Interface swaps in a minibinder against a STAS/SEC14 domain-containing protein

The target was a STAS/SEC14 domain-containing protein from an unclassified Syntrophorhabdus.

Target sequence: MAFHISTVKAEGFITIIISGNMTKKDAQAIFQEIIEEVRRSKPDRVLVDLRNSKGRPGIASTYMMVRDYPINTPRVKTAIVDLEENKEFTLFYESVAVNWGYPTRCFDSIDEAEKWLRSGTTP

Starting binder sequence: HLSDAEKIRRAVEEFDFPLNAMVAMYPDLEEAEEQLDELARAMYGGLSPAVLEELIRINKARLRAKMEAKNQ

The predicted pose of the binder on its target:
């Protein structure tokens, strides 16, 4: 199984597009690649588009990925776009991320996600 | 300073959202219980072993009840 990550620069934010089928180890690797991209490009805001990917980490893995987010990595305003069928995963991720102080919101509409990312100056 | 009973009450309340997520995401009880066990240990590893095991026991009973109710 394979996954693909691509990054597209837009005005005021970057979009990271995830596609393909993800195993548990793929999800962790993808999360690490997102962290490295944030460190490299130092974006003000990030959109992560999951709509063309299949497979989601389990609840325990999701919690640990957020808990283990490196403390010295910027807490960037992040919109996550996913399909309605994955709402239980994205709502859980959002709840955990917000509880850890990360400015994260999840959407099932890329237009609403982009609108939110461009709104305000703070998470 | 919280008693063990109060620590458990707060943790049970806090765990309601993950528990509902498990019911929604996992049709298989055994898989849901594996996720519950792993998550509770990750979230509440600072509790004493006895308190943690009691918390896990309580939440597994809650999980089973919620999954049974879903099938009705």
């Amino acid at each position: 199984m394979a996954f693909h990550i691509s990054t597209v620069k837009a005005e005021g934010f970057i979009t990271i597009i995830i596609s393909g089928n993800m195993t548990k180890k793929d999800a962790q690797a993808i999360f690490q690649e997102i962290i490295e991209e944030v460190r490299r490009s130092k974006p003000d805001r990030v959109l992560v588009d999951l709509r063309n990917s299949k497979g989601r980490p389990g609840i325990a893995s999701t919690y640990m990925m957020v808990r283990d987010y490196p403390i010295n990595t910027p807490r960037v305003k992040t919109a996550i776009v996913d399909l309605e069928e994955n709402k239980e995963f994205t709502l859980f991720y959002e709840s955990v991320a917000v509880n850890w102080g990360y400015p994260t919101r999840c959407f099932d509409s890329i237009d609403e996600a982009e609108k939110w990312l461009r709104s305000g100056t703070t998470p | 300073h919280l008693s063990d009973a109060e620590k458990i009450r707060r943790a049970v309340e806090e765990f309601d959202f993950p528990l509902n997520a498990m019911v929604a995401m996992y049709p298989d009880l055994e898989e849901a219980e594996e996720q519950l066990d792993e998550l509770a240990r990750a979230m509440y590893g600072g509790l004493s072993p006895a308190v943690l095991e009691e918390l896990i026991r309580i939440n597994k009973a809650r999980l089973r009840a919620k999954m049974e109710a879903k099938n009705q």

All structures and effects described here were computed from predictions of the interface, and none was measured.

The L39K swap, in the binder's second helix, was predicted to diminish binding sharply. Leucine had rested against target I59, A60 and Y63, whereas the lysine variant could not be placed reliably. This nonpolar patch probably offered little to offset the cost of burying a charge.

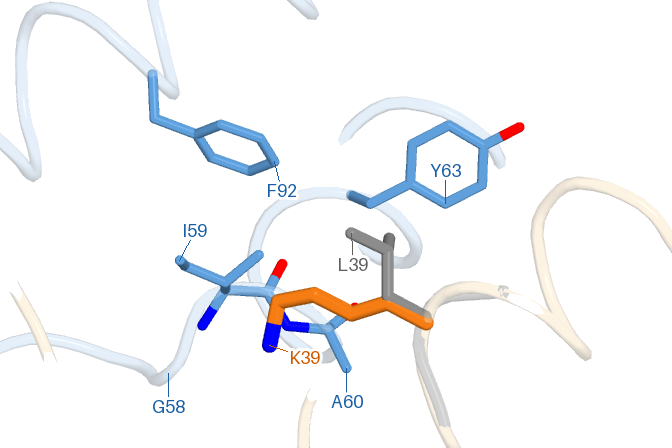
L39K laid onto the earlier pose, with the old side chain in gray, the new one in orange and target residues, including I59, A60 and Y63, in blue. The close-ups each come from a single predicted structure, whose polar contacts are dashed; some don't hold up in repeat predictions, and the text doesn't count them.

At the same position, L39Y was expected to hurt badly, and no dependable binding mode emerged. Tyrosine is uncharged, but its rigid ring and hydroxyl may have fitted poorly into the space leucine filled.

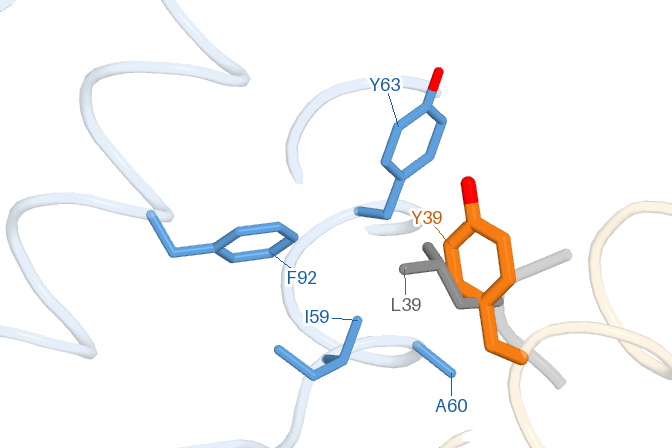
L39Y beside target I59, A60, Y63 and F92.

A24S/A42M was predicted to diminish binding greatly. Binder A24, in the first helix, had touched target E88, and A42, in the second, had met target Y63 and M64. The variant's placement was uncertain. Crowding by methionine was plausible, but could not be separated from the serine's effect.

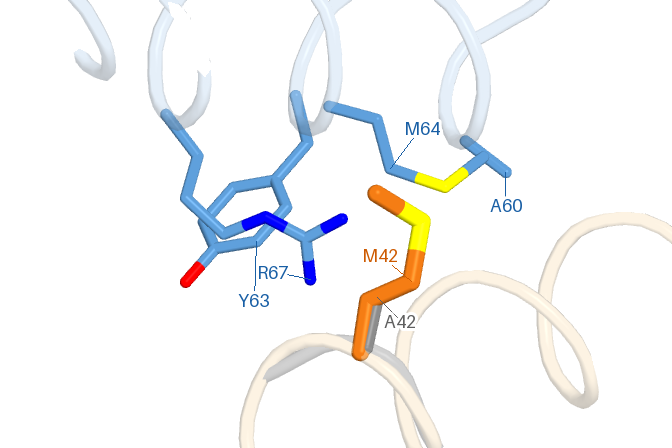
A42M laid onto the earlier pose, with target A60, Y63, M64 and R67.

Q35G, in the second helix, was expected to hurt considerably. Glutamine had hydrogen-bonded to the backbone of target I59 and A60, while glycine only grazed I59. The binder shifted, its F17 leaving target F92 for V96 and N99, which suggested that those bonds helped set its position.

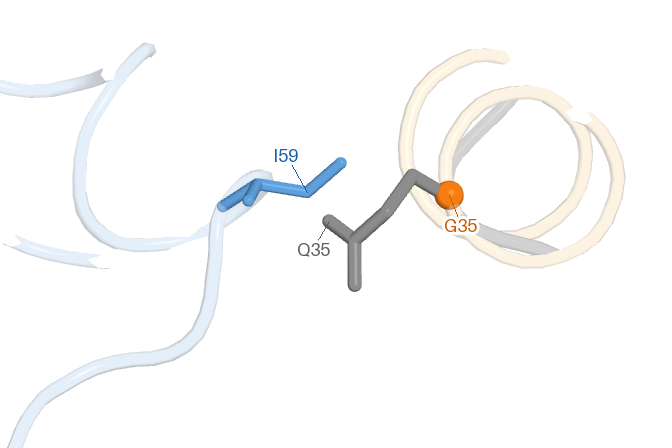
Q35G near target I59, with the old binder laid onto the new pose.

With E38H, binding was predicted to diminish steeply. The second-helix glutamate had lain against target A60 and M64, and the variant found no convincing orientation. A histidine ring may have followed this surface less well than a flexible, unbranched chain.

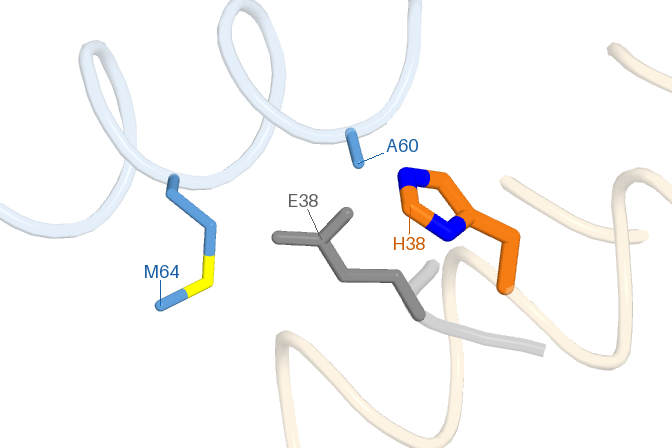
E38H beside target A60 and M64.

The M43F swap was expected to hurt severely. Methionine had reached from the second helix to target Y63, but with phenylalanine the modelled complex was unreliable. Both are hydrophobic, so shape or flexibility probably made the difference.

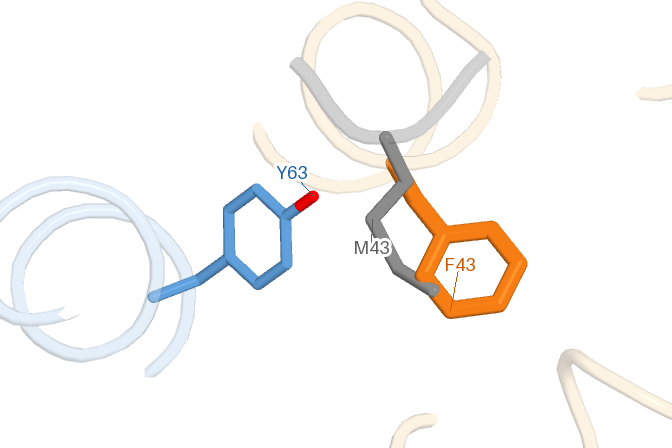
M43F laid onto the earlier pose, beside target Y63.

Together, L39F/A42Q were predicted to diminish binding substantially. Phenylalanine kept leucine's partners, but glutamine touched target A60 in place of Y63 and M64. The binder moved, and its first helix lost contacts with target F92 and E88. Added bulk at either position could have displaced it.

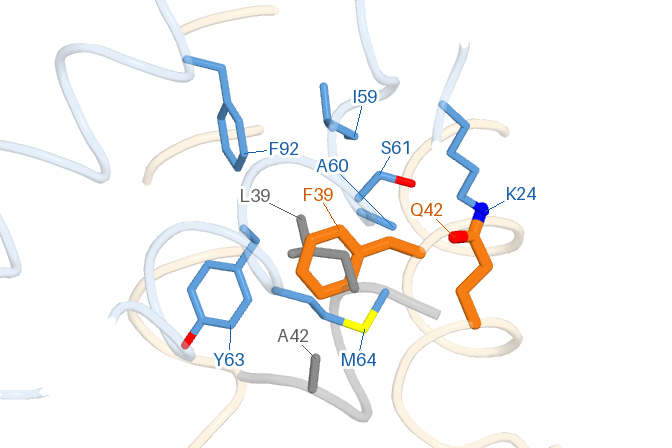
L39F/A42Q with target residues including I59, A60, Y63 and M64.

L39K/M43L was expected to hurt greatly. Both original side chains had contacted target Y63, and the variant had no trustworthy placement. Because L39K alone had behaved similarly, this said little about leucine at position 43.

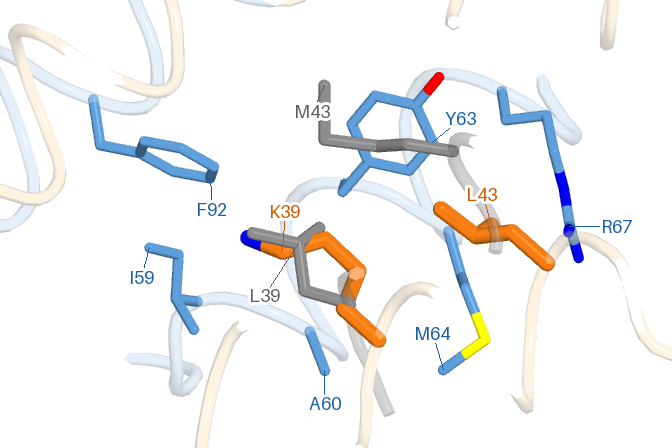
L39K/M43L with target residues including I59, A60 and Y63.

For P18H/A42V, binding was predicted to diminish markedly. Histidine retained the first-helix proline's contact with target F92, and valine stayed against target Y63 and M64 while adding a backbone hydrogen bond to R67. Binder Q35 lost its bond to target A60, but such modest changes did not readily explain so large an effect.

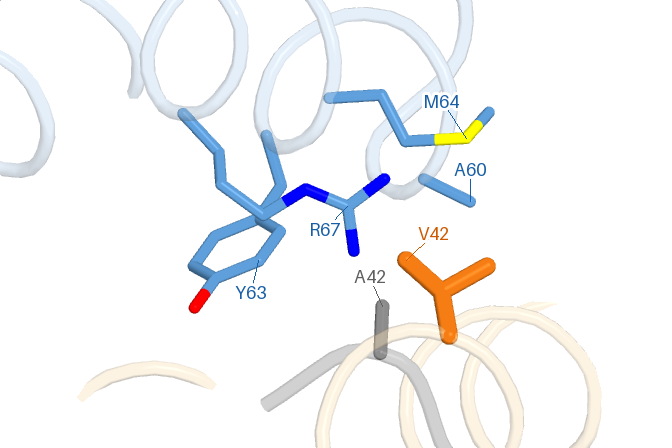
A42V beside target A60, Y63, M64 and R67.

The Y26W/L39Q pair was expected to hurt badly. Binder Y26, in a loop, had leaned on target I59 and hydrogen-bonded to its backbone, and L39 had touched the same residue. No reliable arrangement remained, perhaps because of the larger ring, the polar amide in a nonpolar patch, or both.

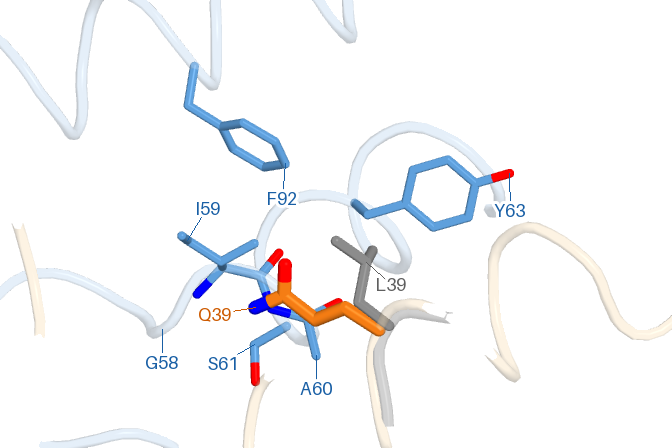
L39Q laid onto the earlier pose, with target residues including I59, A60 and Y63.

Y26K was predicted to diminish binding, though less severely than the preceding swaps. Lysine made no lasting contact with the target, and the binder slid, its F17 trading target F92 for Y63, V96 and N99. Tyrosine's hold on target I59 thus appeared to help anchor the binder.

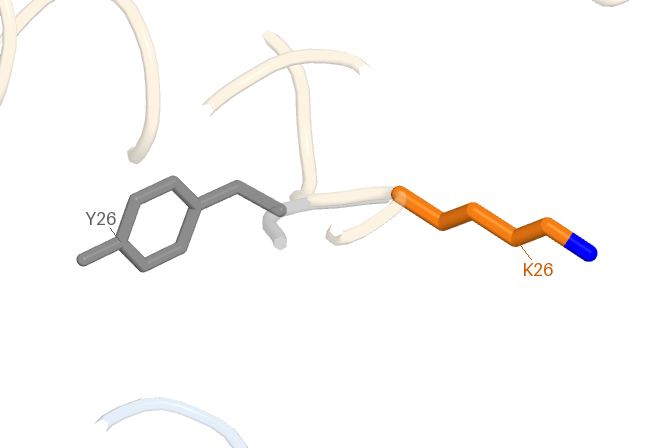
Y26K, with the old binder laid onto the new pose.

Y26W/M43Q was expected to hurt severely. It replaced side chains that had met target I59 and Y63, respectively, and left the binding mode in doubt. Tryptophan lacks tyrosine's hydroxyl and glutamine is more polar than methionine, so either could have contributed.

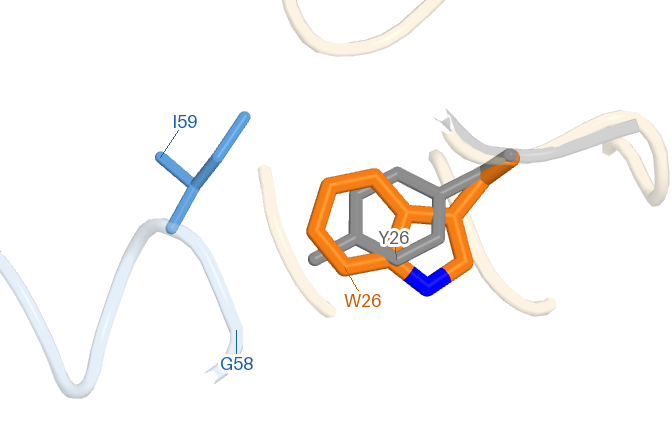
Y26W laid onto the earlier pose, with target G58 and I59.

Combining M22F/L39M was predicted to diminish binding strongly. Position 22, in the first helix, still touched target I59, and methionine kept leucine's partners. The binder nevertheless shifted, gaining a salt bridge from its E14 to target R67 while losing first-helix contacts with target F92 and E88. Keeping both positions hydrophobic was apparently not enough.

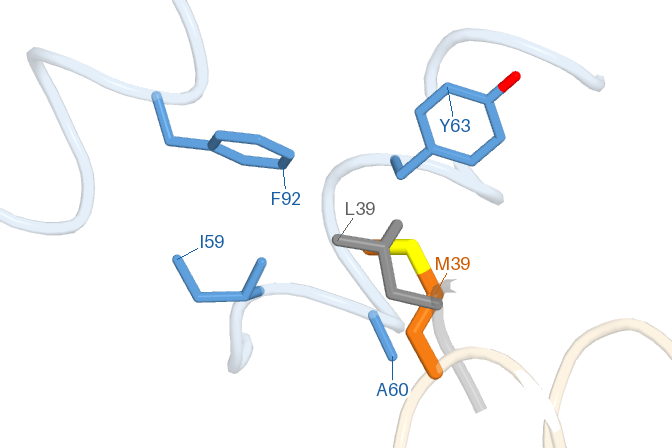
L39M beside target I59, A60, Y63 and F92.

Y26F/Q35F was expected to hurt greatly, and the complex could not be modelled with confidence. The swaps removed the hydroxyl and amide from the residues that had bonded to the target backbone at I59 and A60. Phenylalanine's side chain cannot form such bonds, although its bulk at position 35 may also have mattered.

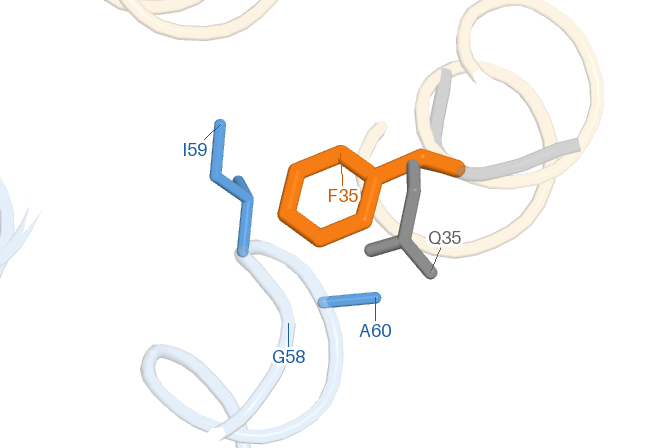
Q35F laid onto the earlier pose, with target G58, I59 and A60.

M22I/E38M was predicted to boost binding, and replaced the starting sequence as the best design so far. Isoleucine maintained the contact with target I59, while methionine touched target A60 but not M64. Binder Q35 now nestled against target I59, and L39 no longer did. An uncharged chain may have suited the nonpolar surface at target A60, or isoleucine may have fitted more snugly, but neither swap was tried alone.

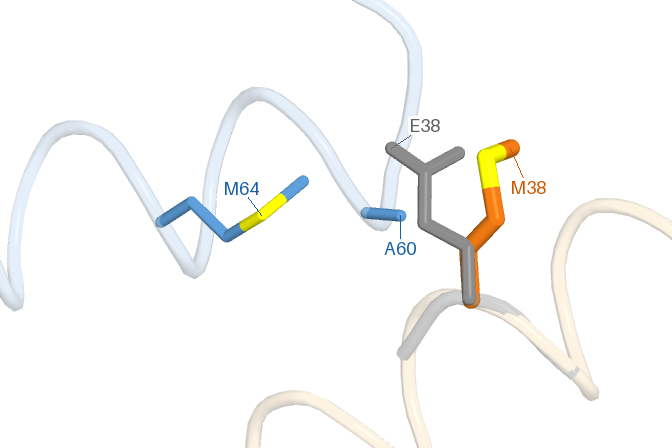
E38M beside target A60 and M64.

Added to that design, A21T was expected to help, and it was carried forward. The first-helix alanine had touched only target F92, whereas threonine reached both I59 and F92. Binder L39 also regained its packing against target I59 as Q35 gave up its own. The slightly larger, branched side chain probably filled spare room between hydrophobic target residues.

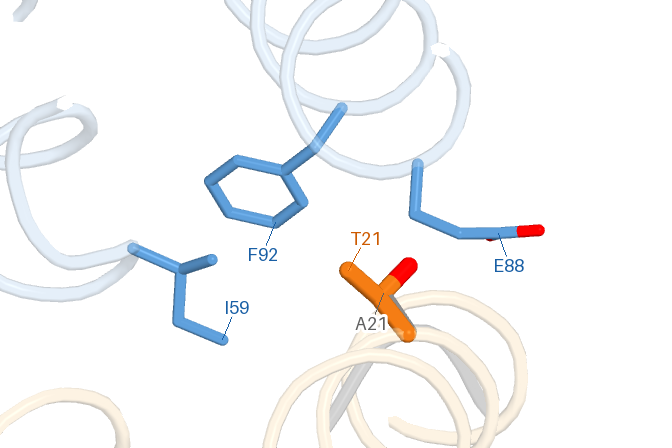
A21T beside target I59, E88 and F92.

Relative to the best design so far, now A21T/M22I/E38M, the M25E/A42W pair was predicted to diminish binding sharply. Binder M25, in the first helix, had contacted target I59, E88 and F89, while A42 met target Y63 and M64 and by now had a backbone hydrogen bond to R67. The variant's position was unresolved. Repulsion from target E88 and crowding by tryptophan were both possible causes.

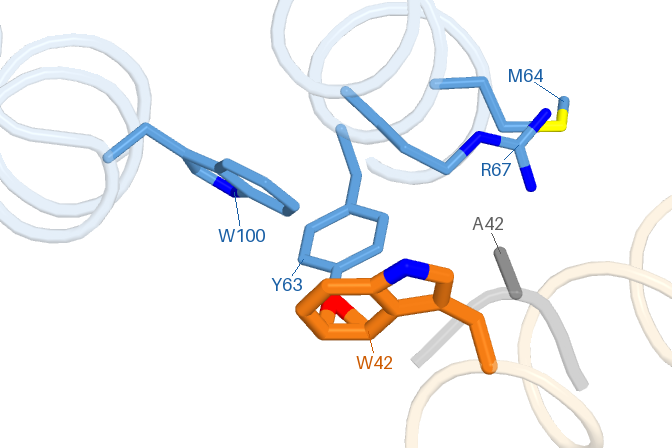
A42W beside target Y63, M64, R67 and W100.

On the same background, A42G/M43P was expected to hurt badly. The side chains that had covered target Y63 and M64 were cut back, and no credible complex emerged. Glycine and proline both tend to destabilize helices, so the second helix itself may have suffered.

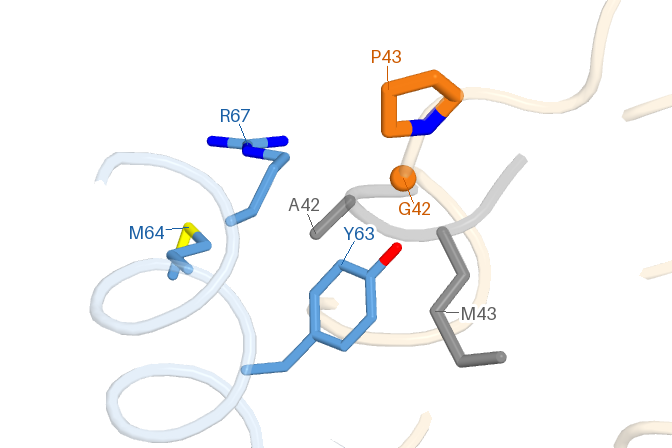
A42G/M43P laid onto the earlier pose, with target Y63, M64 and R67.

The best design overall carried A21T/M22I/E38M. Together these swaps were predicted to boost binding greatly over the start, and the interface was modelled with confidence.

Final binder sequence: HLSDAEKIRRAVEEFDFPLNTIVAMYPDLEEAEEQLDMLARAMYGGLSPAVLEELIRINKARLRAKMEAKNQ

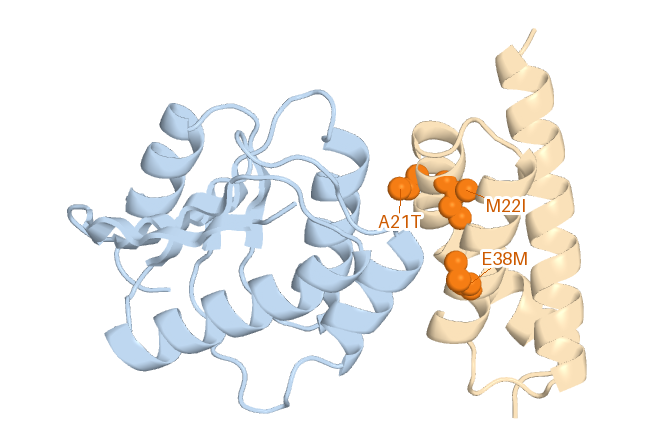
The whole final complex, with the target in pale blue, the binder in pale orange and the A21T/M22I/E38M side chains as orange spheres.

The predictions favored a close, mostly nonpolar fit around target I59, A60, Y63 and F92. In the binder's first helix, this meant aromatic F17 and compact P18 against target F92, a small branched T21 spanning target I59 and F92, hydrophobic I22 and M25 on target I59, and a small A24 beside target E88. In the second helix, it meant flexible methionines at 38 and 43, leucine at 39 and alanine at 42. Binder Y26 and Q35 supplied polar groups suited to bonding with the target backbone at I59 and A60.

The predictions argued against lysine or tyrosine at binder position 39, the rings tried at 38 and 43, and giving up the hydrogen bonds at 26 or 35. Larger residues at 42, an acid at 25, and glycine with proline at 42 and 43 also looked best avoided, although that evidence came only from paired swaps.